The target was the peptidoglycan-binding protein from Thermoleptolyngbya, or possibly one domain of it.

Target sequence: MKTVYSLQQFIAVLSGLGYFANSDANSDSLQNNPQPEQRKGQSQRARDDLQLAICTFQAHYGLPLTGEADQPTQEKARQLIRNLHHGLKQTVSPDLSISEFYGPRTVSAVQQFQAQHRLPATGVATASVRSAIEEDLKQQLRQALGRAGNRRTPCPCAN

Starting minibinder sequence: NPERYFSLGGFEFTEKQLLAFVRFFIKNRNKSSEEIFRLYKEEFPDSPPDMSLKQFKKIFPKQ

Folding the sequences together gives this model.
Amino acid sequence: MKTVYSLQQFIAVLSGLGYFANSDANSDSLQNNPQPEQRKGQSQRARDDLQLAICTFQAHYGLPLTGEADQPTQEKARQLIRNLHHGLKQTVSPDLSISEFYGPRTVSAVQQFQAQHRLPATGVATASVRSAIEEDLKQQLRQALGRAGNRRTPCPCAN
Amino acid sequence: NPERYFSLGGFEFTEKQLLAFVRFFIKNRNKSSEEIFRLYKEEFPDSPPDMSLKQFKKIFPKQ
Repeated sequence: MKTVYSLQQFIAVLSGLGYFANSDANSDSLQNNPQPEQRKGQSQRARDDLQLAICTFQAHYGLPLTGEADQPTQEKARQLIRNLHHGLKQTVSPDLSISEFYGPRTVSAVQQFQAQHRLPATGVATASVRSAIEEDLKQQLRQALGRAGNRRTPCPCAN
Repeated sequence: NPERYFSLGGFEFTEKQLLAFVRFFIKNRNKSSEEIFRLYKEEFPDSPPDMSLKQFKKIFPKQ
């Protein structure tokens, strides 16, 4: 129940949500894949990029800008990932397990949704992609309710 | 004109303002909260209503 992300898991989550960008389209910003032989001499840039991603995420959701993967920040990320998985399960990937991680199955499901909706198939669930998933769910619900009531007026009395 | 506003510390920001604010804070994070607050007022003169130092510190708690 209380999953605590490792640093690498949290970075993968933020990257999947679109928070690691090189000023481009937020399509892939995994910090050029951590390179062990260079990490000692360049950890300042990696820390700056991570701090920017965390602060931007915190700012988007009204959290204090600590720049750390603190408990409220991780809680928000878990909520967003679970919501993303629910939306993907209901739109493009019925066999997707609901989890708190952004892994290869999440990437593939996001790519499927993007392709189906004529979006670039980046596998990155940016805020706009997540909004598109929610809109698709609303349309599915409207269609299901329309079909259920299409033959006769549904009973409005569900006391 | 950005279509979405973000609420932070009881103040509303466009996404562009929010990102500029975050980058400004990170750039200056090694300074005291009082210095950052004074520089903030100079950097963003067209910002929303005056933010108090106490409100500013709520948004940027020191570690």

All structures and binding outcomes described here came from a model, and none was measured.

## Step 1

Glu12Ser + Arg29Lys + Ile36Met was predicted to be advantageous over the starting design. Of these binder positions, only 29, in a loop, touched the target, and lysine kept arginine's hydrogen bond and contact with target Gln51. Elsewhere, binder Phe25 gained contact with target Thr66, while binder Arg23 and Ile26 lost target Leu52 and Cys55, respectively. No single mutation could be credited. This variant became the template, the best design so far, on which further mutations were made and judged.

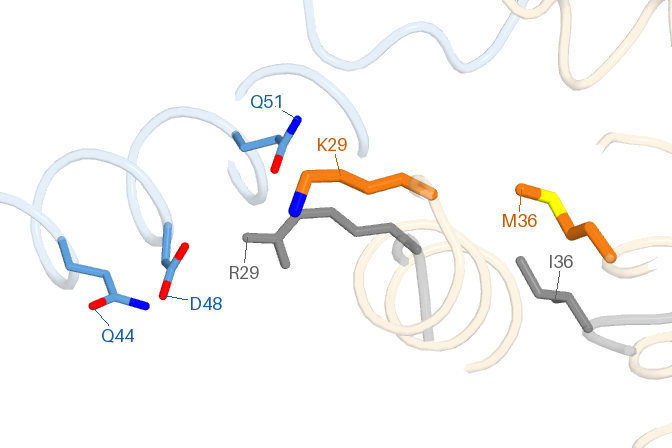
Arg29Lys + Ile36Met near target Gln44, Asp48 and Gln51, with old side chains gray, new ones orange and target residues blue. In every panel, a dashed line is a polar contact in that particular model; only those that persist from model to model count as bonds in the text.

## Step 2

With Phe6Ala + Leu8Glu + Lys58Tyr, computed binding went down sharply. In the binder's first strand, Phe6 had rested against target His60 and Leu8 against target Gly62, while binder Lys58 had only grazed target Pro64. The model could not place the variant reliably. Removing a ring and adding a charge to this nonpolar strand surface were plausible causes. The template stayed unchanged.

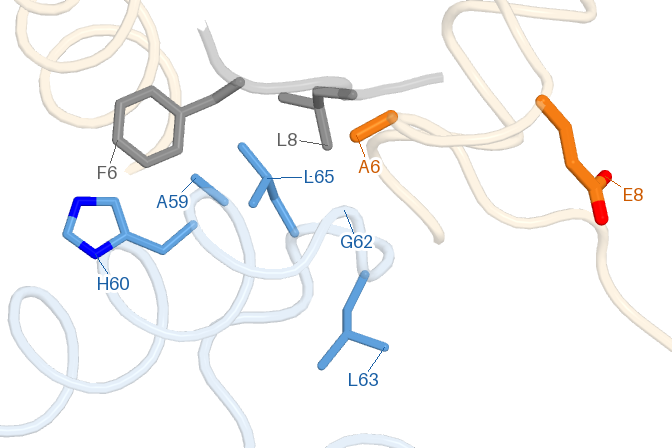
Phe6Ala + Leu8Glu laid onto the template's pose, beside target Ala59, His60, Gly62 and Leu65.

## Step 3

Phe6Asn alone was predicted to be severely damaging and was discarded. The binder's phenylalanine had lain against target His60, whereas asparagine made no lasting target contact. This isolated change suggested that position 6 needed a broad ring to cover the histidine, something a short polar amide could not supply.

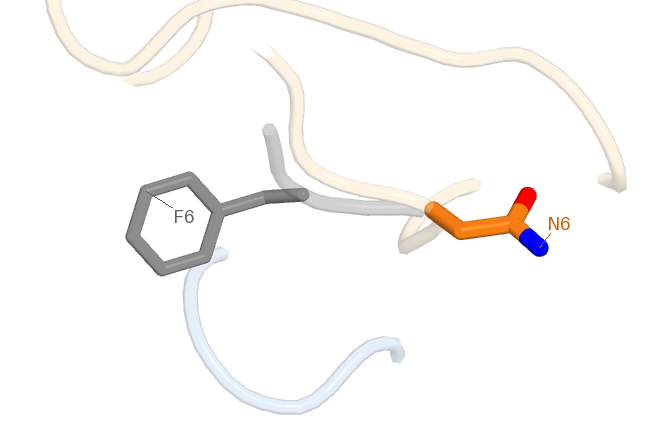
Phe6Asn, with the old binder laid onto the new pose and no target residue close enough to draw.

## Step 4

Computed binding went up with Phe6Tyr + Ile26Leu + Asp46Asn, which became the template. Binder Tyr6 kept an aromatic ring against target His60. In the binder's first helix, Ile26 had touched only target Leu52, but leucine also reached target Gln51 and Cys55, perhaps because it branches farther from the backbone. Binder position 46 remained out of contact, and binder Glu15 gained contact with target His60. The mutations' separate contributions were unresolved.

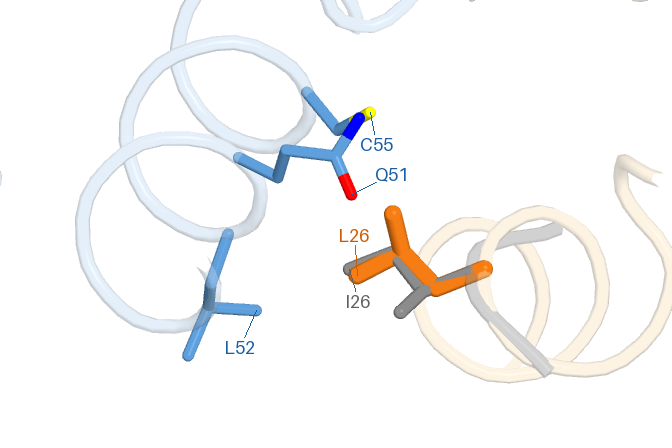
Ile26Leu beside target Gln51, Leu52 and Cys55.

## Step 5

Thr14Ser + Leu19Glu + Glu42Lys was predicted to be tolerated, with little change either way. Binder positions 14 and 42 had no persistent target contact before or after. Binder Leu19 had merely brushed target Thr56, so glutamate's loss of that contact probably cost little. Binder Leu8 also lost target Leu65. The mutations were not carried forward.

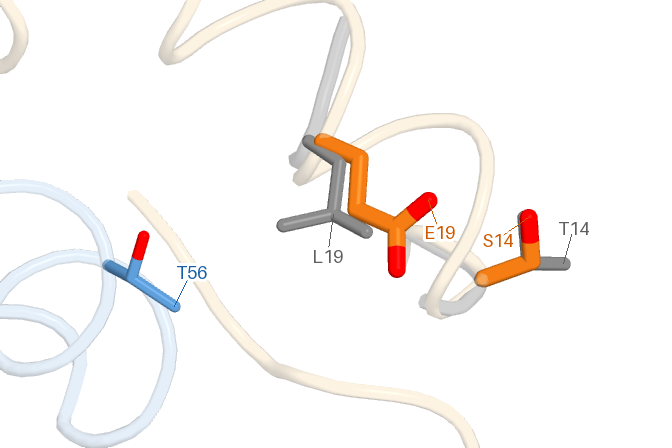
Thr14Ser + Leu19Glu, shown with target Thr56.

## Step 6

Tyr40Phe was predicted to be advantageous and entered the template. It removed a hydroxyl in the binder's second helix, where neither residue steadily touched the target. Binder Lys29 picked up contact with target Gln51, and binder Glu15 stopped nestling against target His60, though the new template had a hydrogen bond between them. The contacts did not clearly explain the gain, which may have come through the binder's own fold.

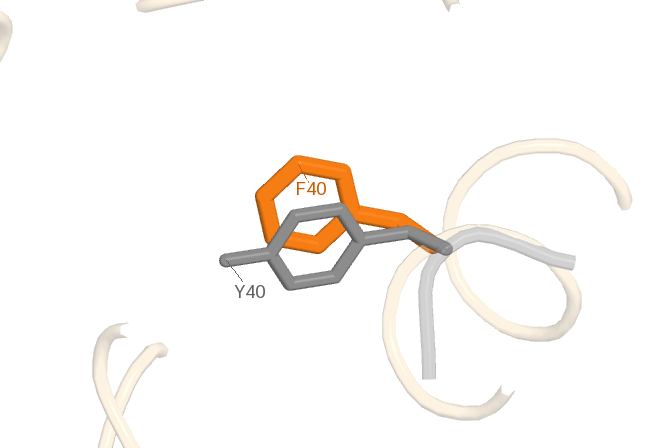
Tyr40Phe, with no target residue close enough to draw.

## Step 7

Leu8Ala + Glu15Ser + Phe25Tyr sent computed binding far down and was dropped. In the template, binder Leu8 touched target Gly62 and Leu65, binder Glu15 hydrogen-bonded to target His60, and binder Phe25 lay against target Cys55, Leu65 and Thr66. The variant's placement was uncertain. Shortening the first two side chains or adding a hydroxyl to the third could each have disturbed the fit.

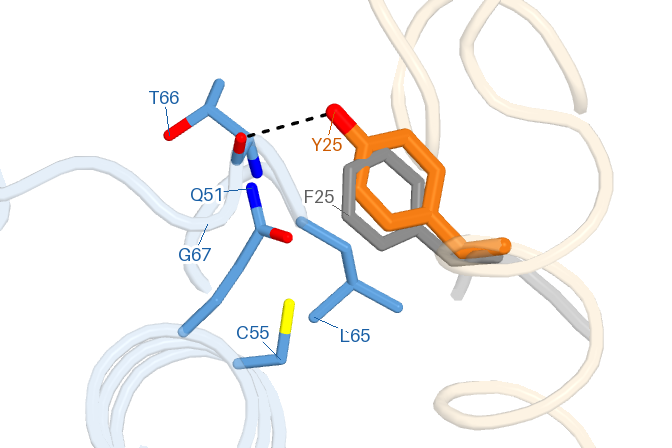
Phe25Tyr near target Cys55, Leu65 and Thr66.

## Step 8

Leu18Val + Leu19Arg + Ser47Asp was predicted to be highly damaging. Binder Leu18, in the first helix, had sat against target Ala59, but valine only skimmed target Ala59 and His60, perhaps being too short to fill the space. Binder Arg19 lost the faint contact with target Thr56, and position 47 remained out of contact. Binder Leu8 traded target Leu65 for Ala59. The template was retained.

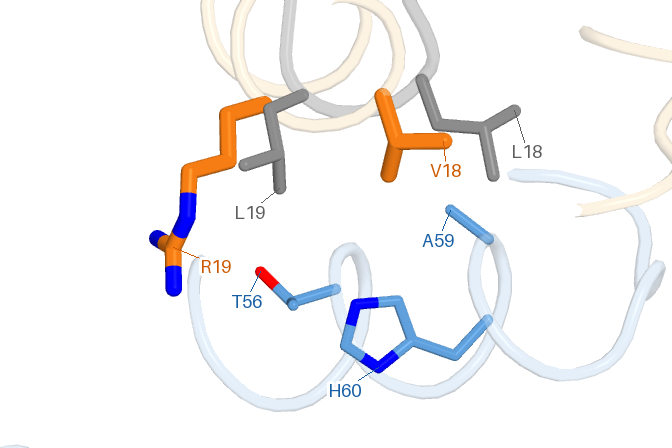
Leu18Val + Leu19Arg beside target Thr56, Ala59 and His60.

## Step 9

For Glu15Ser + Leu18Phe + Lys58Ile, computed binding went down steeply, and the template stood. No dependable arrangement of the complex emerged. Binder Ser15 may have been too short to keep the hydrogen bond to target His60, and binder Phe18 too bulky for leucine's place against target Ala59. Binder Lys58 had offered only a glancing contact with target Pro64.

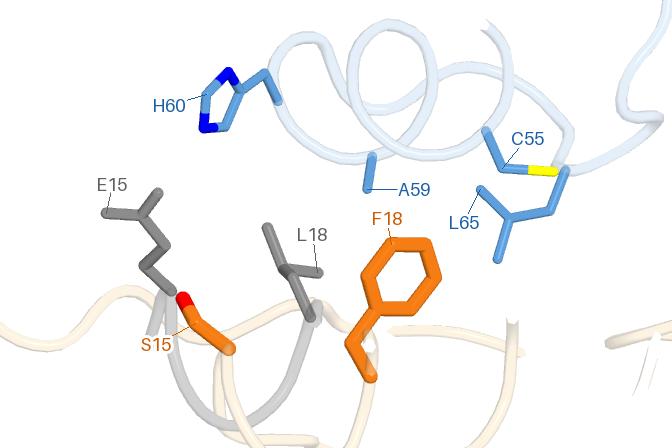
Glu15Ser + Leu18Phe near target Cys55, Ala59, His60 and Leu65.

## Step 10

On its own, Leu26Thr was predicted to be strongly damaging and was not kept. Binder Leu26 had touched target Gln51 and Leu52, while threonine retained only Gln51. Because isoleucine and leucine had both reached target Leu52, the likely requirement was a sufficiently long nonpolar side chain, and threonine is both smaller and more polar.

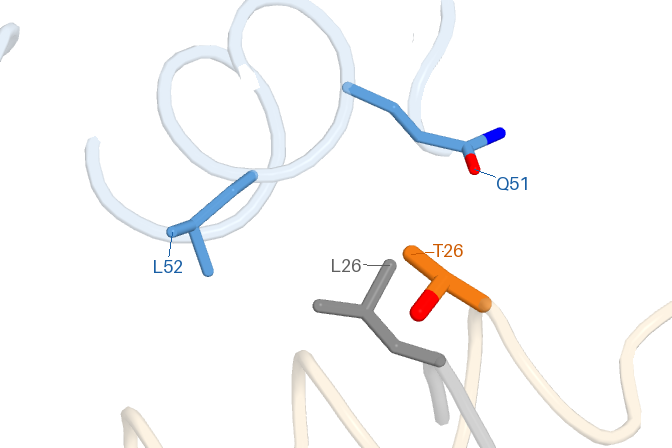
Leu26Thr beside target Gln51 and Leu52.

## Step 11

Leu18Glu + Phe25Leu + Leu26Val brought computed binding down a long way. The model was unsure where this variant sat. Along the binder's first helix, the mutations put a charge where leucine had met target Ala59, removed the ring facing target Cys55, Leu65 and Thr66, and shortened the side chain facing target Gln51 and Leu52. Their effects could not be separated, and none was adopted.

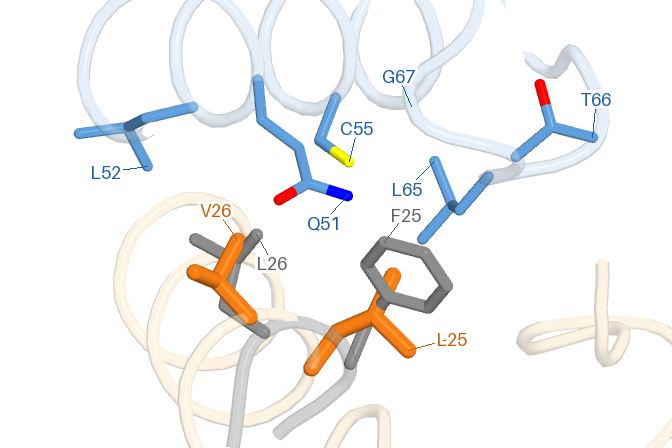
Phe25Leu + Leu26Val near target Gln51, Leu52, Cys55, Leu65 and Thr66.

## Step 12

The single mutation Lys29Ala was predicted to be very damaging, leaving the template in place. Binder Lys29 had leaned against target Gln51, and alanine made no sustained target contact. Binder Glu15 settled against target His60 without making up the loss. Arginine and lysine had both served at position 29, suggesting that length, positive charge or both mattered.

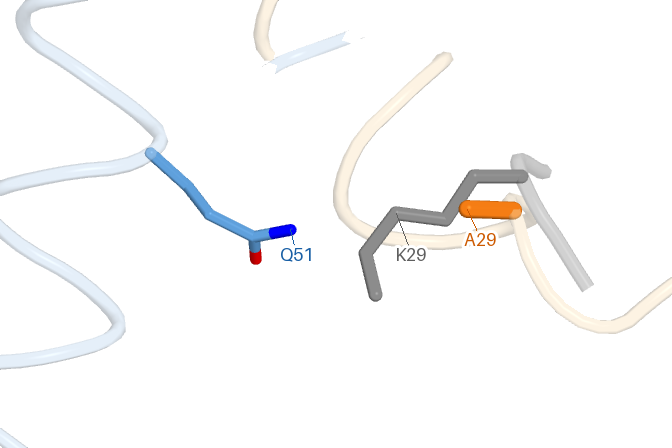
Lys29Ala beside target Gln51.

## Step 13

Phe21Met + Phe25Ile + Phe60Lys left computed binding about level and was not carried forward. Binder position 21 lost a faint contact with target Leu65. Binder Ile25 only grazed that residue, giving up phenylalanine's contacts with target Cys55 and Thr66. Binder Lys60 still touched target Leu65, plausibly through its hydrocarbon stem.

Binder Leu8 and Leu26 gained target Ala59 and Cys55, respectively, which may have compensated. Binder Lys29 lost target Gln51, so that contact alone might not explain step 12. None of the three rings appeared indispensable.

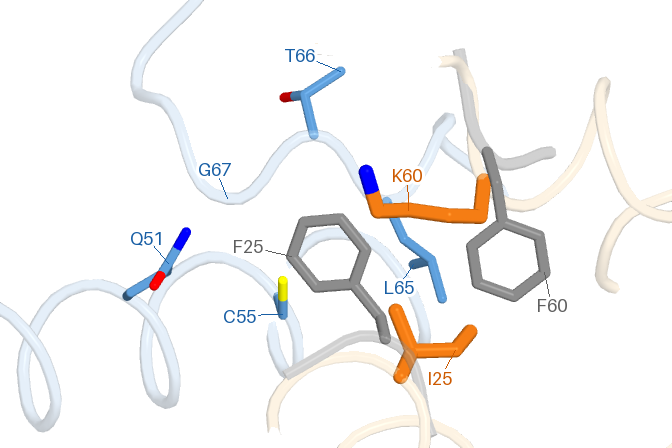
Phe25Ile + Phe60Lys near target Cys55, Leu65 and Thr66.

## Step 14

Computed binding went down heavily with Ser7Asn + Gly9Gln + Leu18Val, so the template remained. Binder Val18 again made only slight contact with target Ala59, which binder Leu8 now reached. Binder Asn7 brushed target Ala59 as well as Gly62, which serine had already grazed, and binder position 9 stayed out of contact. The repeat cast suspicion on valine, although replacing a flexible loop glycine could also have strained the binder.

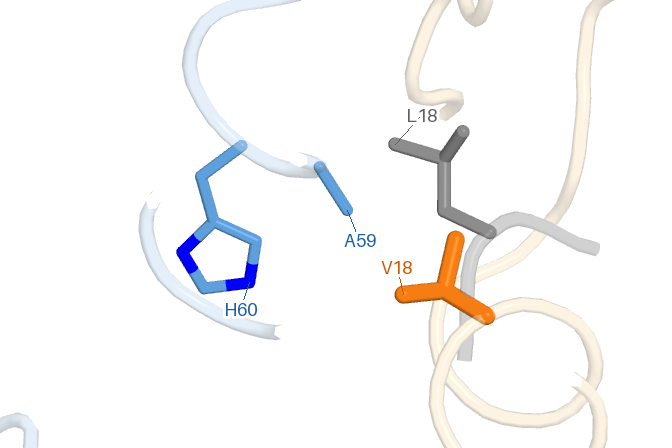
Leu18Val beside target Ala59 and His60.

## Step 15

Ser7Asn + Pro61Ser + Gln63Glu was predicted to be deeply damaging and was set aside. Near the binder's end, Pro61 had fitted against target Pro64 and Thr66, whereas serine only skimmed these and Leu65. Binder Gln63 had touched target Glu68, and glutamate lost that contact, possibly through repulsion between like charges. Binder Asn7 again brushed target Ala59 and Gly62. Binder Leu26 gained target Cys55, while binder Lys29 lost target Gln51.

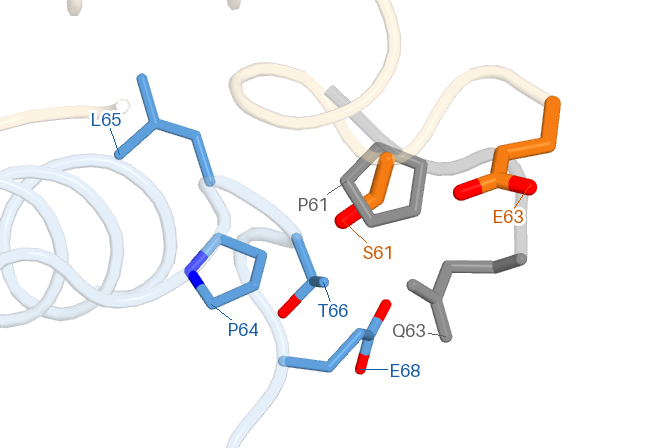
Pro61Ser + Gln63Glu near target Pro64, Leu65, Thr66 and Glu68.

## Step 16

Leu8Arg + Glu15Leu + Phe25Leu produced a large fall in computed binding and was not adopted. Its position on the target was unresolved. Binder Arg8 brought a charge to the site beside target Gly62 and Leu65, and binder Leu15 had no side-chain group to hydrogen-bond with target His60. These seemed likelier causes than losing the binder's Phe25 ring, given step 13.

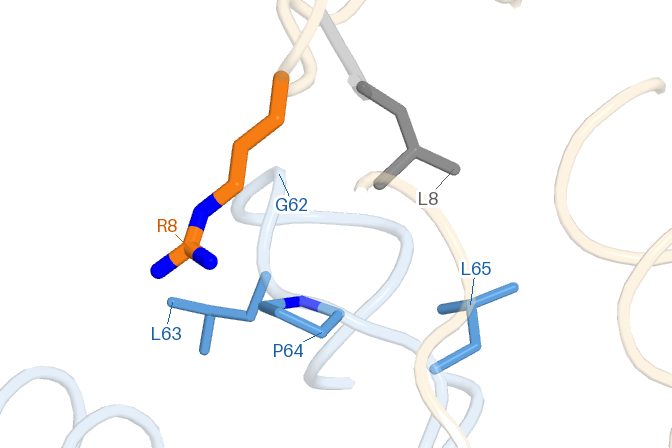
Leu8Arg laid onto the template's pose, near target Gly62, Leu63, Pro64 and Leu65.

## Step 17

Leu8Ile + Glu15Gln + Phe60Tyr was predicted to be severely damaging, and the template was kept. Although these were conservative swaps, the model found no trustworthy placement. They altered the branching of binder residue 8 beside target Gly62 and Leu65, neutralized the binder's partner for target His60, and added a hydroxyl to the binder ring beside target Leu65. Precise shape or charge may have mattered.

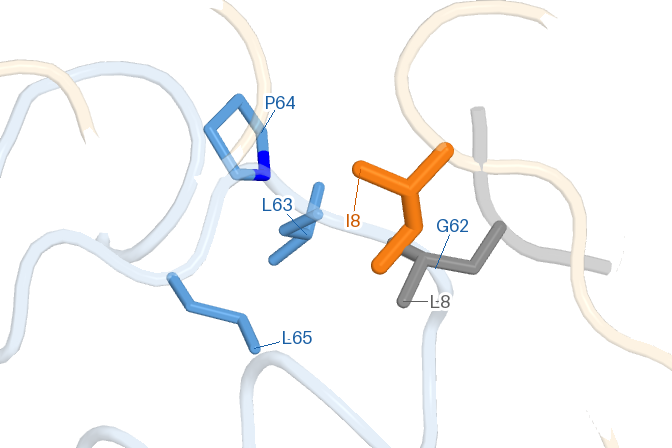
Leu8Ile near target Gly62, Leu63, Pro64 and Leu65.

## Step 18

With Leu8Val + Leu19Pro + Pro61Arg, computed binding went far down, and the variant was discarded. Binder Val8 kept target Gly62 and Leu65 and added Ala59. However, binder Arg61 lost target Thr66 and only grazed Pro64. Binder Pro19 lost the light touch on target Thr56 and, lacking a backbone amide hydrogen, may have distorted the first helix. Binder Phe13, Val22 and Leu26 gained target Ala59, Leu52 and Cys55, respectively, while binder Lys29 lost target Gln51. New contacts thus did not guarantee better computed binding.

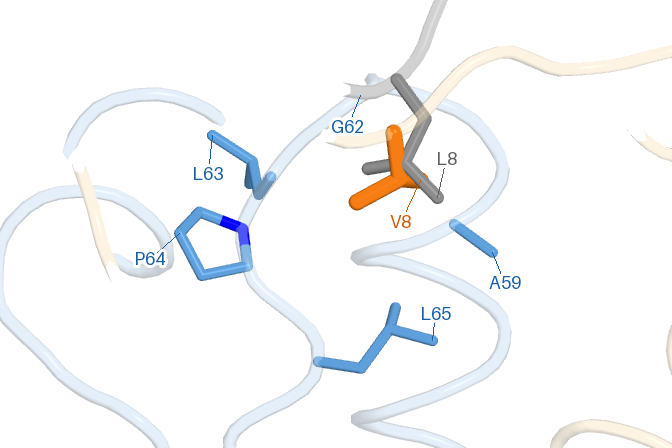
Leu8Val near target Ala59, Gly62, Pro64 and Leu65.

## Step 19

Glu15Val + Phe25Met + Lys58Met was predicted to be highly damaging and was not kept. The complex could not be modelled with confidence. Binder Val15 could not supply glutamate's hydrogen bond to target His60. The methionines replaced the binder's ring against target Cys55, Leu65 and Thr66 and its lysine at the edge of target Pro64. Every variant replacing Glu15 had fared much worse, though always with other mutations present.

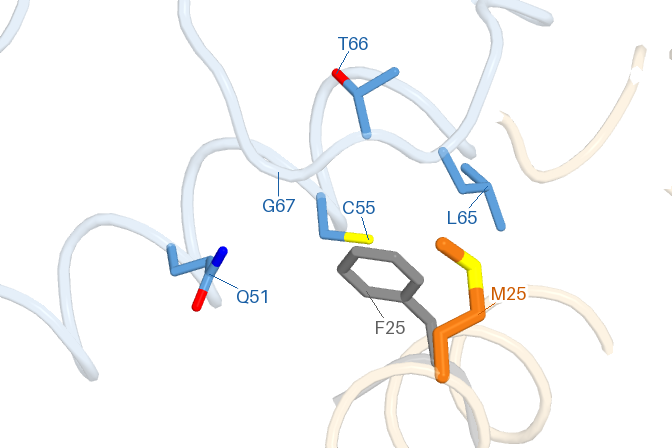
Phe25Met laid onto the template's pose, near target Cys55, Leu65 and Thr66.

## What the predictions favored

The best design was the template from step 6, carrying Phe6Tyr + Glu12Ser + Ile26Leu + Arg29Lys + Ile36Met + Tyr40Phe + Asp46Asn. Its computed binding was far above the starting design's, and its interface was modelled with confidence.

Final sequence: NPERYYSLGGFSFTEKQLLAFVRFFLKNKNKSSEEMFRLFKEEFPNSPPDMSLKQFKKIFPKQ

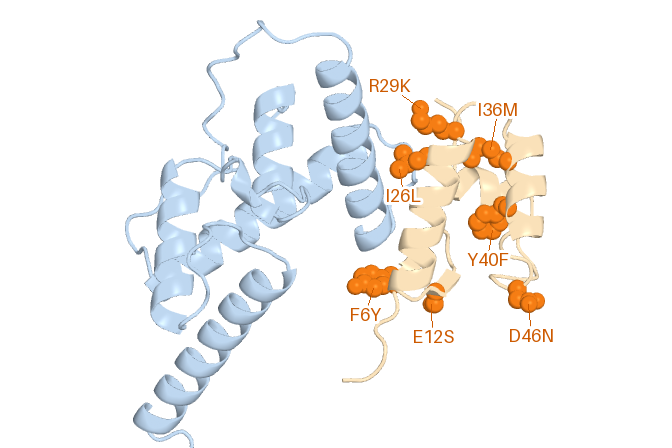
The final complex, with the target pale blue, the binder pale orange and side chains differing from the start as orange spheres.

Single mutations gave the clearest guidance. The predictions favored an aromatic ring at binder position 6 against target His60, a sizeable nonpolar residue at 26 against target Gln51 and Leu52, and a long, positively charged residue at 29 beside target Gln51. Away from the interface, they preferred phenylalanine to tyrosine at binder position 40.

Combined mutations suggested, less firmly, keeping the binder's Leu8 against target Gly62 and Leu65, Glu15 hydrogen-bonded to target His60, Leu18 against target Ala59, Pro61 against target Pro64 and Thr66, and Gln63 beside target Glu68. Binder Phe25 and Phe60 both touched target Leu65 but could be replaced in one combination. Binder Val22 touched target Cys55, and binder Ile59 formed a backbone-to-backbone hydrogen bond with target Leu65, though neither was tested.

Overall, the predictions favored a closely fitted, largely nonpolar face with a few well-placed polar partners. They argued against small side chains at binder positions 6, 26 and 29 and, more tentatively, against charges at 8 or 18, replacing Glu15, proline within the first helix, and an acidic residue facing target Glu68.